Student: The target is a bacterial GTP pyrophosphokinase, and the binder is a 73-residue minibinder.

Target sequence: MSTLERAIVIAAETHEGQLDKADAPYVLHPLRMMLSLSTSDERITAVLHDVVEDCGVSLEMLRAEGFSEQVLEAIDSVTRRVDESYEEFVLRAASNPIGRRVKLADLRDNSDLSRIAHPTAHDYDRIEKYHRAMDTICALEGSDGS

Starting binder: SLALAIAAMTDDEFFEYFAGDDDAFDAGFVKRPLRLMRRAASKLDTDEEKEALVDFFMERLEKLEEKYRRERQ

Predicted complex (target, then binder):
Amino acid sequence: MSTLERAIVIAAETHEGQLDKADAPYVLHPLRMMLSLSTSDERITAVLHDVVEDCGVSLEMLRAEGFSEQVLEAIDSVTRRVDESYEEFVLRAASNPIGRRVKLADLRDNSDLSRIAHPTAHDYDRIEKYHRAMDTICALEGSDGS
Amino acid sequence: SLALAIAAMTDDEFFEYFAGDDDAFDAGFVKRPLRLMRRAASKLDTDEEKEALVDFFMERLEKLEEKYRRERQ
């Protein structure tokens, strides 16, 4: 079974050269998410959550690395699909217990204005969308988690 | 051991060792400390110890990012 530190190295290698909107290394985003989470499966899922969508890494490649089916299902739950609306994606991510936690961490990190020196109207509109998504996920967690 | 040597580094020693005098906070910077972290973690016995080492490295990388952003503003 693969490890958190292996997942971190994979993310660092696959996101190499990628920058965020503030020109810092993109890989720091999934690493900050990982620090906010507590279980190994949540942390591994957070670290790898964008390598499938952004970097051409397949779930089969991650299976070959030895990541569990539970982790692979969670990564899939937070990887947006073609022709899926944003609202449909949020609901699907929320349906996976690990994916729900990772998606909340993702939304929180993307909503952090302190890393944006001069926020635009577009930035505020995007963050409002993220807050609505977080509200949706939290409402679902209260209705079915017991 | 490697894990003990790393744990003894101050923040400044960590920064100097990985960043040096170059523009340390480019997209490739993070790869070197994370590879060292993986090598050190592989010699630990428990998942708890490995995760503590991972958390230690990530806290230092966050401090470097914060310093970088302040200096660029």

What is the site like?

Tutor: Target helices present hydrophobic Ile8, Leu28, Leu31, Met34 and Leu35, flanked by charged Glu5, Arg6, Glu13, Arg32 and Arg43. Nearby loops carry Glu16, Gly17 and Pro25. The binder meets them mainly through its third and fourth helices. All structures and binding effects here are computed, not measured in a laboratory.

Student: Each variant is compared with the parent, the best design so far. Does R38D+E62D+E65D make a weaker binder?

Tutor: Yes, a much weaker one is predicted. In the parent, binder Arg38 lies against target Glu5, Arg6 and Val9, Glu62 touches target Arg32, and Glu65 forms a salt bridge with that arginine. The variant has no reliable pose. Short aspartates may lack the reach, but their effects can't be separated.

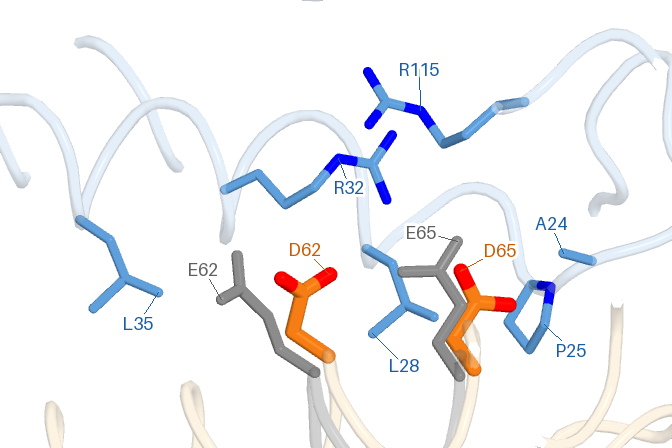
E62D and E65D near target Leu28 and Arg32, with old side chains gray, new ones orange and target residues blue. In every panel, a dashed line is a polar contact in that particular model; the text counts only contacts that most of the models share.

Student: Does F25I make a better binder?

Tutor: No, a far worse one in the prediction. The binder's loop residue Phe25 rests on target Ala24 and Pro25, while the isoleucine version finds no convincing placement. Aromatic rings stack well on proline, which a branched side chain may fail to imitate.

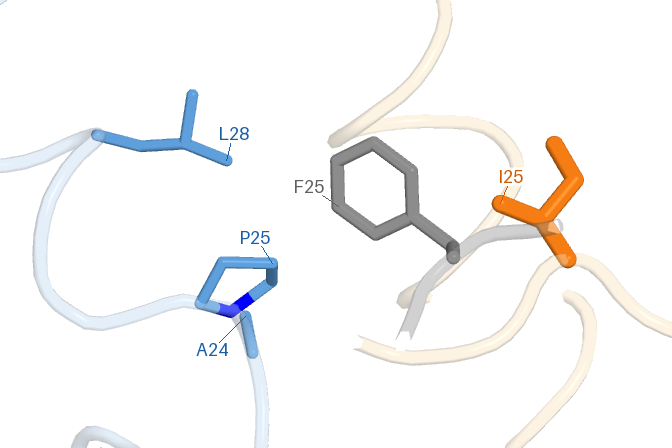
F25I beside target Ala24, Pro25 and Leu28.

Student: Could F25R+E62R give a tighter hold?

Tutor: No, the modelled hold is much looser, and the pose uncertain. The binder gives up its ring on target Pro25 and puts a positive charge by target Arg32. Either could hurt.

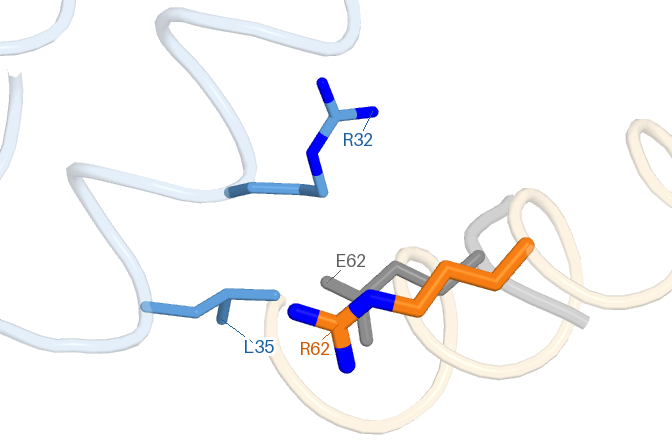
E62R near target Arg32 and Leu35.

Student: Does M37P+E65K weaken the interaction?

Tutor: Yes, severely, as computed, leaving no dependable pose. Binder Met37 normally touches target Glu5 and Ile8, and proline may disrupt its helix. Lys65 would also replace attraction to target Arg32 with repulsion.

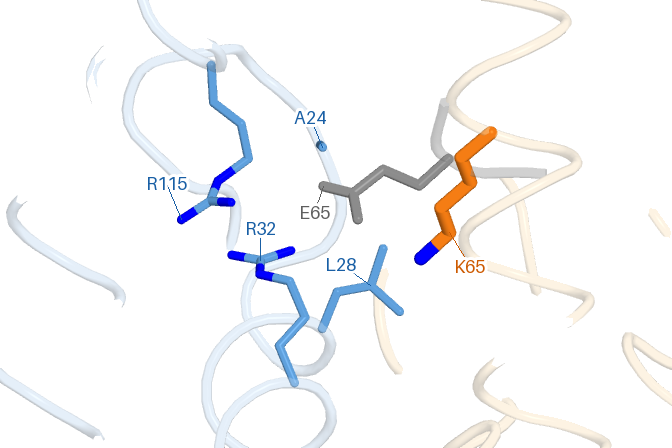
E65K laid onto the parent's pose, near target Leu28 and Arg32.

Student: Does E16R+D55E+E65W bind more tightly or more loosely than the parent?

Tutor: Far more loosely, by prediction, with no settled pose. Binder Glu16 has no steady contact to lose, but Asp55 pairs with target Arg43 and Glu65 with target Arg32. Lengthening one acid and removing the other may disturb both salt bridges.

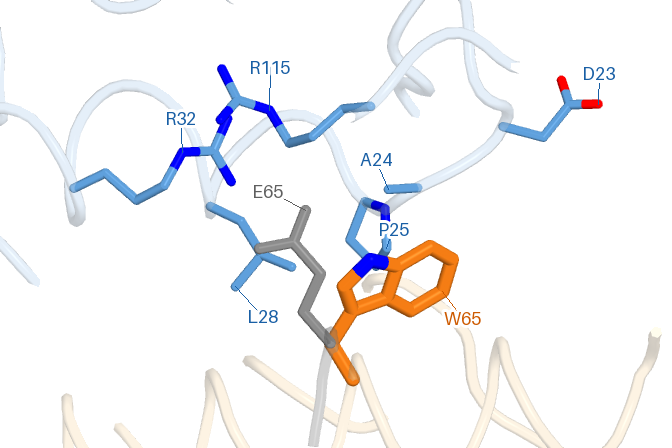
E65W near target Pro25, Leu28 and Arg32.

Student: Any binding penalty from F25M+D26M+E65T?

Tutor: Yes, a predicted penalty, and the placement is unreliable. Binder Asp26 only grazes target Pro25, so losing the Phe25 ring or the Glu65 salt bridge seems a likelier cause.

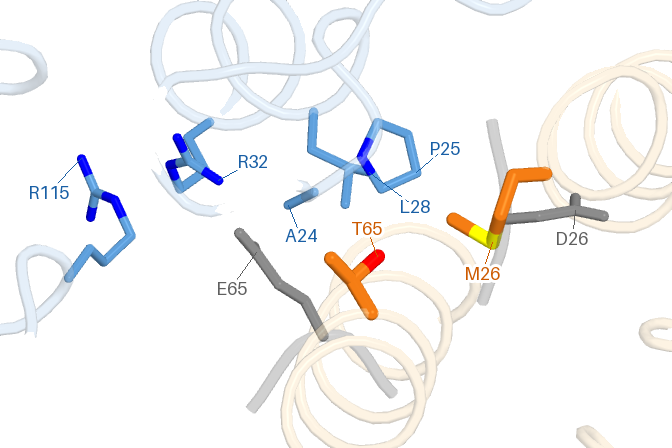
D26M and E65T near target Pro25, Leu28 and Arg32.

Student: Is the binder weaker with M37R+R69W?

Tutor: Yes, it is expected to be far weaker, with no trustworthy pose. Binder Arg37 would bring charge beside target Ile8, and Trp69 cannot keep Arg69's salt bridge to target Asp20. Their shares are unknown.

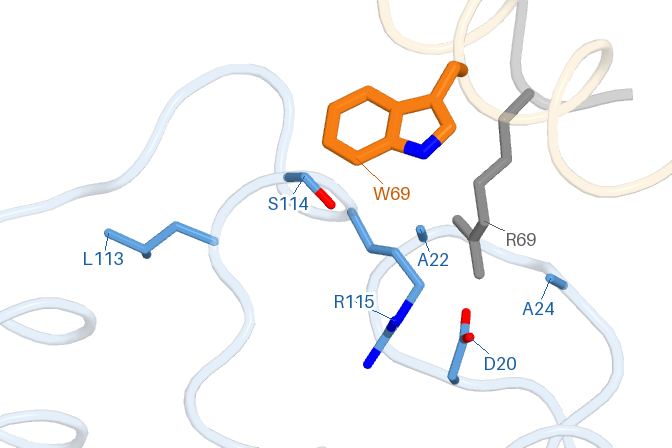
R69W laid onto the parent's pose, near target Asp20 and Ala22.

Student: Is L34Y+D55E+E65W an improvement?

Tutor: No, it is computed to be much worse, and its pose is unresolved. Binder Leu34 sits on target Ile8, where tyrosine may be too bulky. However, the other two mutations also appear in an earlier poor variant, so tyrosine can't be singled out.

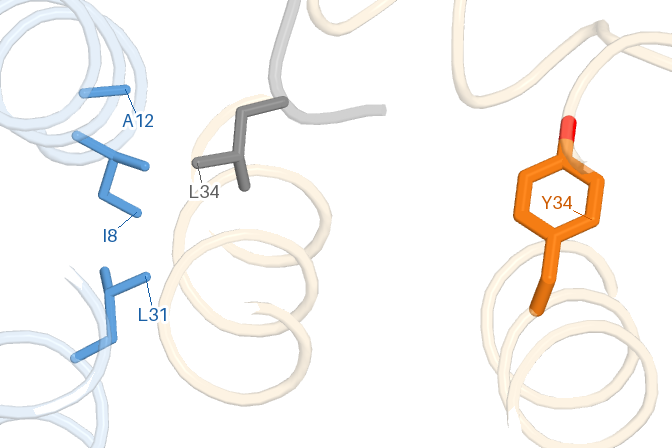
L34Y laid onto the parent's pose, by target Ile8, Ala12 and Leu31.

Student: Could E62L tighten the hold?

Tutor: Yes, a tighter hold is predicted. Binder Glu62 touches target Arg32 without a salt bridge. Leucine keeps that contact and adds target Leu28, though binder Ala27 leaves target Gly17. This spot probably favors a nonpolar side chain against the leucine and the arginine's carbon stem. E62L joins the parent.

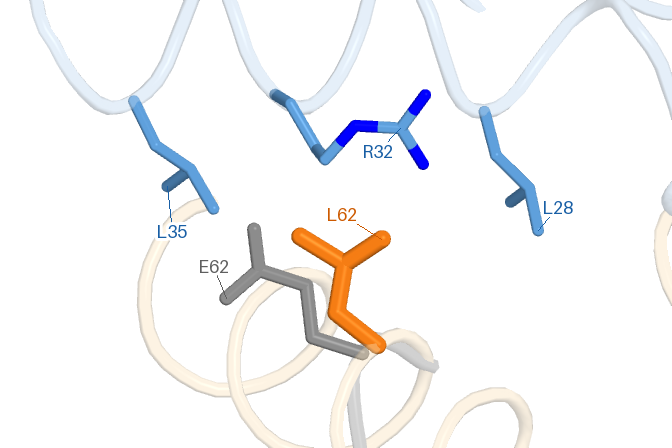
E62L among target Leu28, Arg32 and Leu35.

Student: Does A27T+Y68R weaken the interaction?

Tutor: No, the modelled interaction tightens, and both mutations are kept. Binder Ala27 touches target Glu16, whereas Thr27 just brushes target Gly17 and Leu19. Next door, binder Gly28 gains a backbone hydrogen bond to Gly17, and Phe29 settles against Glu16 and Gly17, although binder Val54 loses target Leu4. Position 68 has no steady contact either way. Better seating on the target loop may explain the gain, but this pair alone can't assign credit.

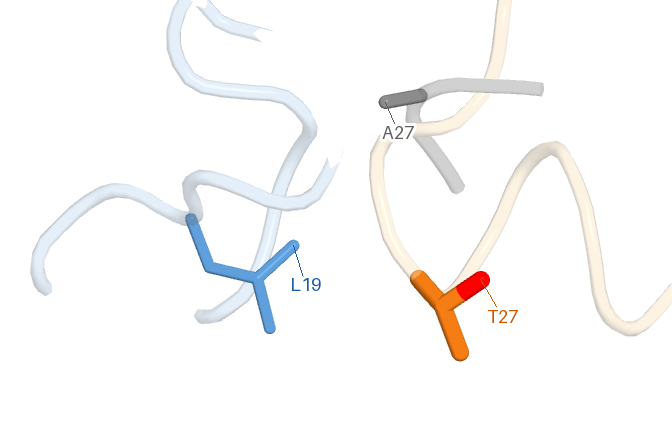
A27T near target Leu19, with the old binder laid onto the new pose.

Student: Is binding tighter or looser with L34V+R60G?

Tutor: Looser, according to the prediction. Binder Val34 keeps leucine's contacts with target Ile8 and Ala12 and adds Val9, but binder Phe29, Lys31 and Arg35 lose target Gly17, Glu13 and Val9, respectively. Binder position 60 makes no steady contact. Both new residues favor helices less, which might unsettle the binder.

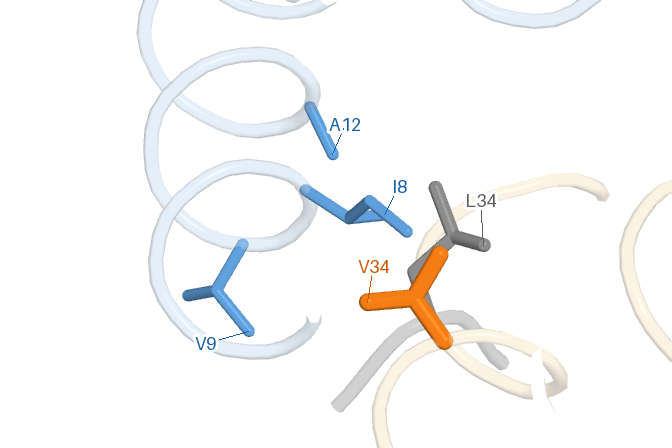
L34V beside target Ile8, Val9 and Ala12.

Student: Does F18E+R60G carry a penalty?

Tutor: Yes, a computed penalty. Neither position steadily touches the target, before or after. Yet binder Gly28 and Phe29 lose their hold on the target's Glu16–Gly17 loop, despite new contacts for binder Val30 and Val54. The effect is presumably indirect, through the binder's fold.

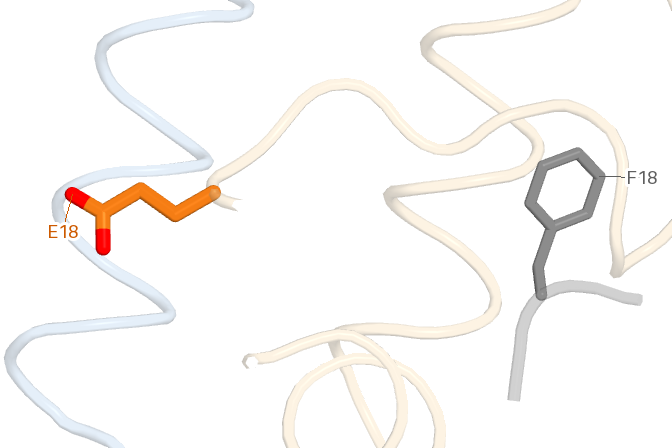
F18E with the old binder laid onto the new pose and no target residue close enough to draw.

Student: Would K31L+L34R+L62A make the binder weaker?

Tutor: Yes, far weaker in the model. Binder Lys31's salt bridge to target Glu16 goes, as do Leu34's packing on target Ile8 and Ala12 and Leu62's on target Leu28 and Arg32. The binder adopts a different pose, with Arg34 hydrogen-bonding to target Ser114, which apparently doesn't compensate.

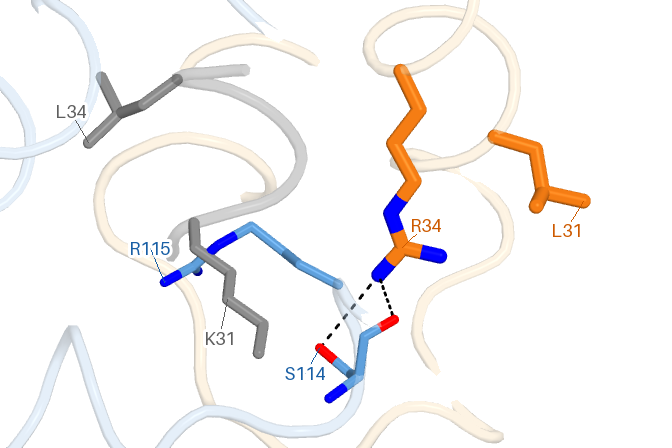
L34R and K31L with target Ser114 and Arg115, the old binder laid onto the new pose.

Student: Does the reversion T27A make a better binder?

Tutor: No, a worse one is predicted. Alanine still skims target Gly17 but not Leu19, and binder Gly28's hydrogen bond and Phe29's packing with Gly17 disappear. Since binder Arg68 remains, this isolates a benefit from Thr27, probably in positioning its neighbors.

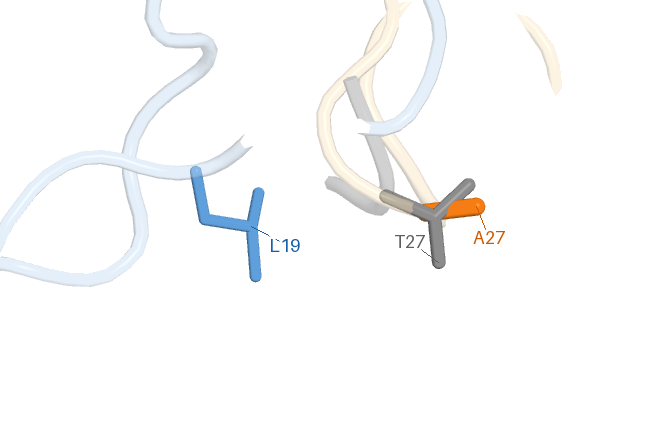
T27A near target Leu19.

Student: Could F25I give this newer parent a tighter hold?

Tutor: No, the computed hold is looser. Binder Phe25 lies on target Pro25, but isoleucine touches target Asp23 instead, and binder Gly28 and Phe29 let go of the target loop. The ring seems to anchor this region.

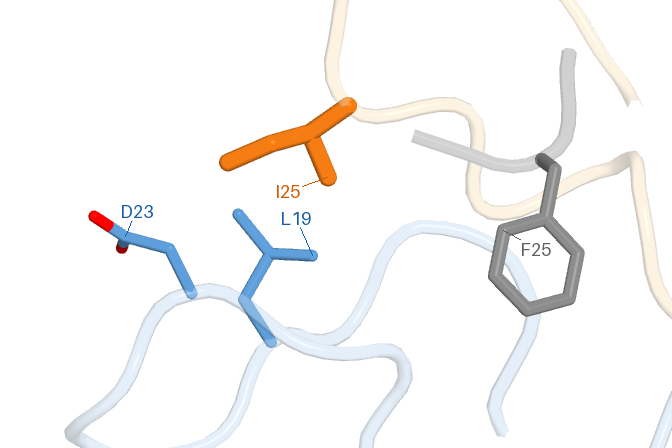
F25I near target Leu19 and Asp23, with the old binder laid onto the new pose.

Student: Does L34Y alone weaken the interaction?

Tutor: Yes, it is predicted to. Binder Tyr34 retains target Ile8 and Ala12 and reaches Leu31. But binder Phe25 and Val30 come off target Pro25, which Phe29 now touches, and Gly28 loses its hydrogen bond. The larger ring may push the binder out of position.

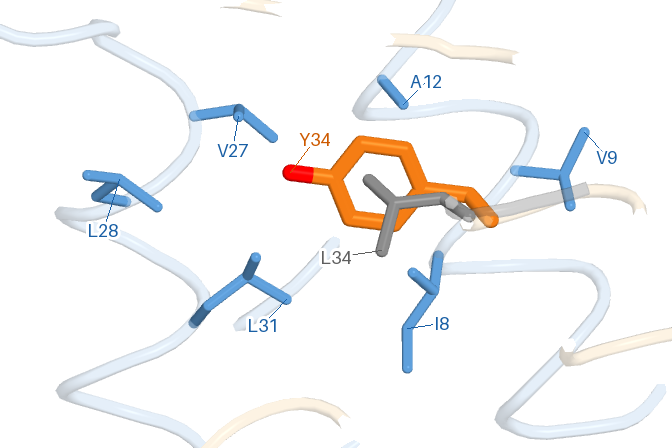
L34Y among target Ile8, Ala12 and Leu31.

Student: Does F25I+R60G bind more tightly or more loosely?

Tutor: Much more loosely, as modelled. Binder Ile25 loses target Pro25 and finds no steady replacement, and the Gly28 and Phe29 loop contacts go too. The drop exceeds that of F25I alone, suggesting that glycine in the binder's fourth helix adds a cost without touching the target.

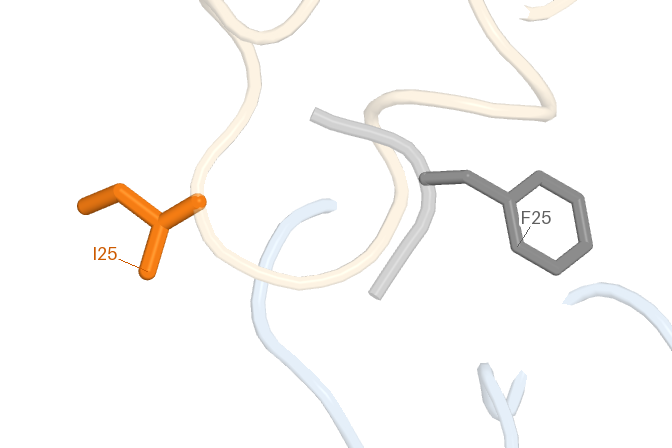
F25I with the old binder laid onto the new pose and no target residue within drawing range.

Student: Any penalty from L2E+A7M+P33F?

Tutor: None; it's a predicted bonus, and all three are kept. None of these positions has a steady target contact, old or new. Binder Phe25 gains target Leu28, while Thr27 touches target Glu16 and hydrogen-bonds to the Gly17 backbone, replacing the Gly28 and Phe29 contacts. Removing proline might regularize the binder's third helix, but no mutation is isolated.

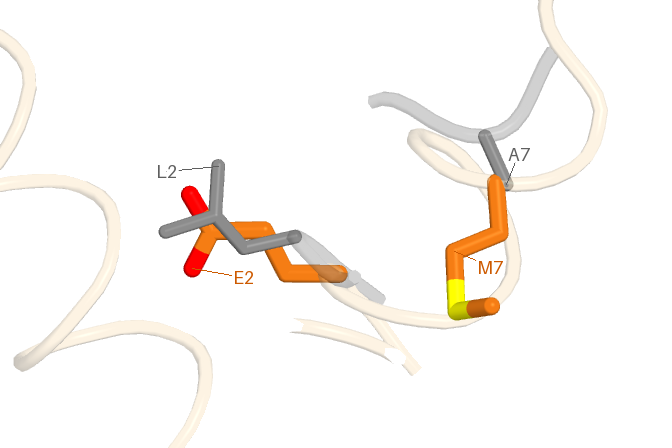
L2E and A7M, with no target residue near enough to draw.

Student: Does D26K+R38H leave the binder weaker?

Tutor: Yes, it is computed to be weaker, so the parent stays. Binder Lys26 trades aspartate's faint touch on target Pro25 for packing on Leu19 and a salt bridge to Asp23. Binder His38 keeps target Glu5, Arg6 and Val9 without the like-charge pairing. Both look helpful, but binder Thr27 loses its loop contacts and hydrogen bond, which may matter more.

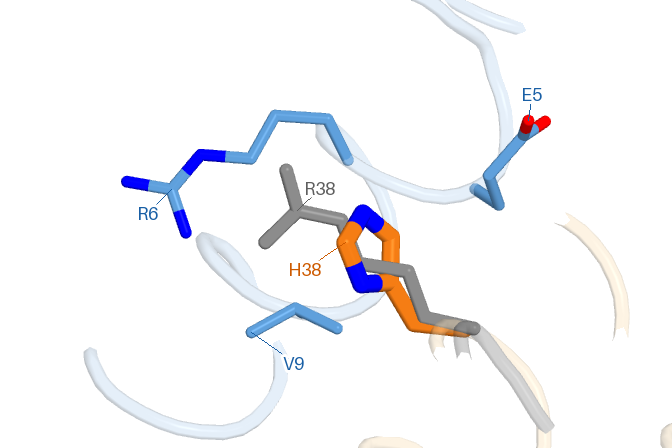
R38H beside target Glu5, Arg6 and Val9.

Student: Which design is best overall?

Tutor: The one carrying L2E+A7M+A27T+P33F+E62L+Y68R. It is predicted to bind far better than the start, with a confidently modelled interface.

Final binder: SEALAIMAMTDDEFFEYFAGDDDAFDTGFVKRFLRLMRRAASKLDTDEEKEALVDFFMERLLKLEEKRRRERQ

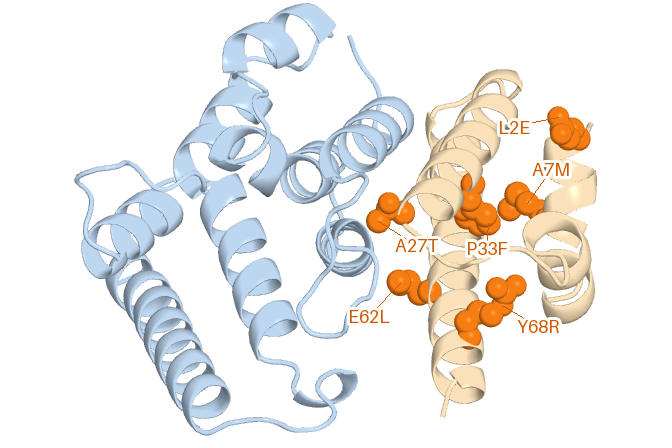
The final complex, with the target pale blue, the binder pale orange and side chains changed from the start as orange spheres.

Student: What does this target want from a binder?

Tutor: The predictions favor a hydrophobic center: binder Leu34 and Met37 on target Ile8, Met58 on target Leu31, Met34 and Leu35, and Leu61 and Leu62 on target Leu28. At the loops, they favor an aromatic ring at binder position 25 against target Pro25, and threonine at 27 by the target Gly17 backbone. Around the edge, binder Lys31 and Arg35 pair with target Glu16 and Glu13, and binder Glu51 and Asp55 with target Arg43, though these pairs are not tested singly.

They disfavor isoleucine at binder position 25, alanine at 27, tyrosine at 34, and probably glycine or proline within the contacting helices. Every variant replacing binder Glu65 fares worse, though always alongside other mutations. An added contact appears to help only if the binder stays seated on the target's loops.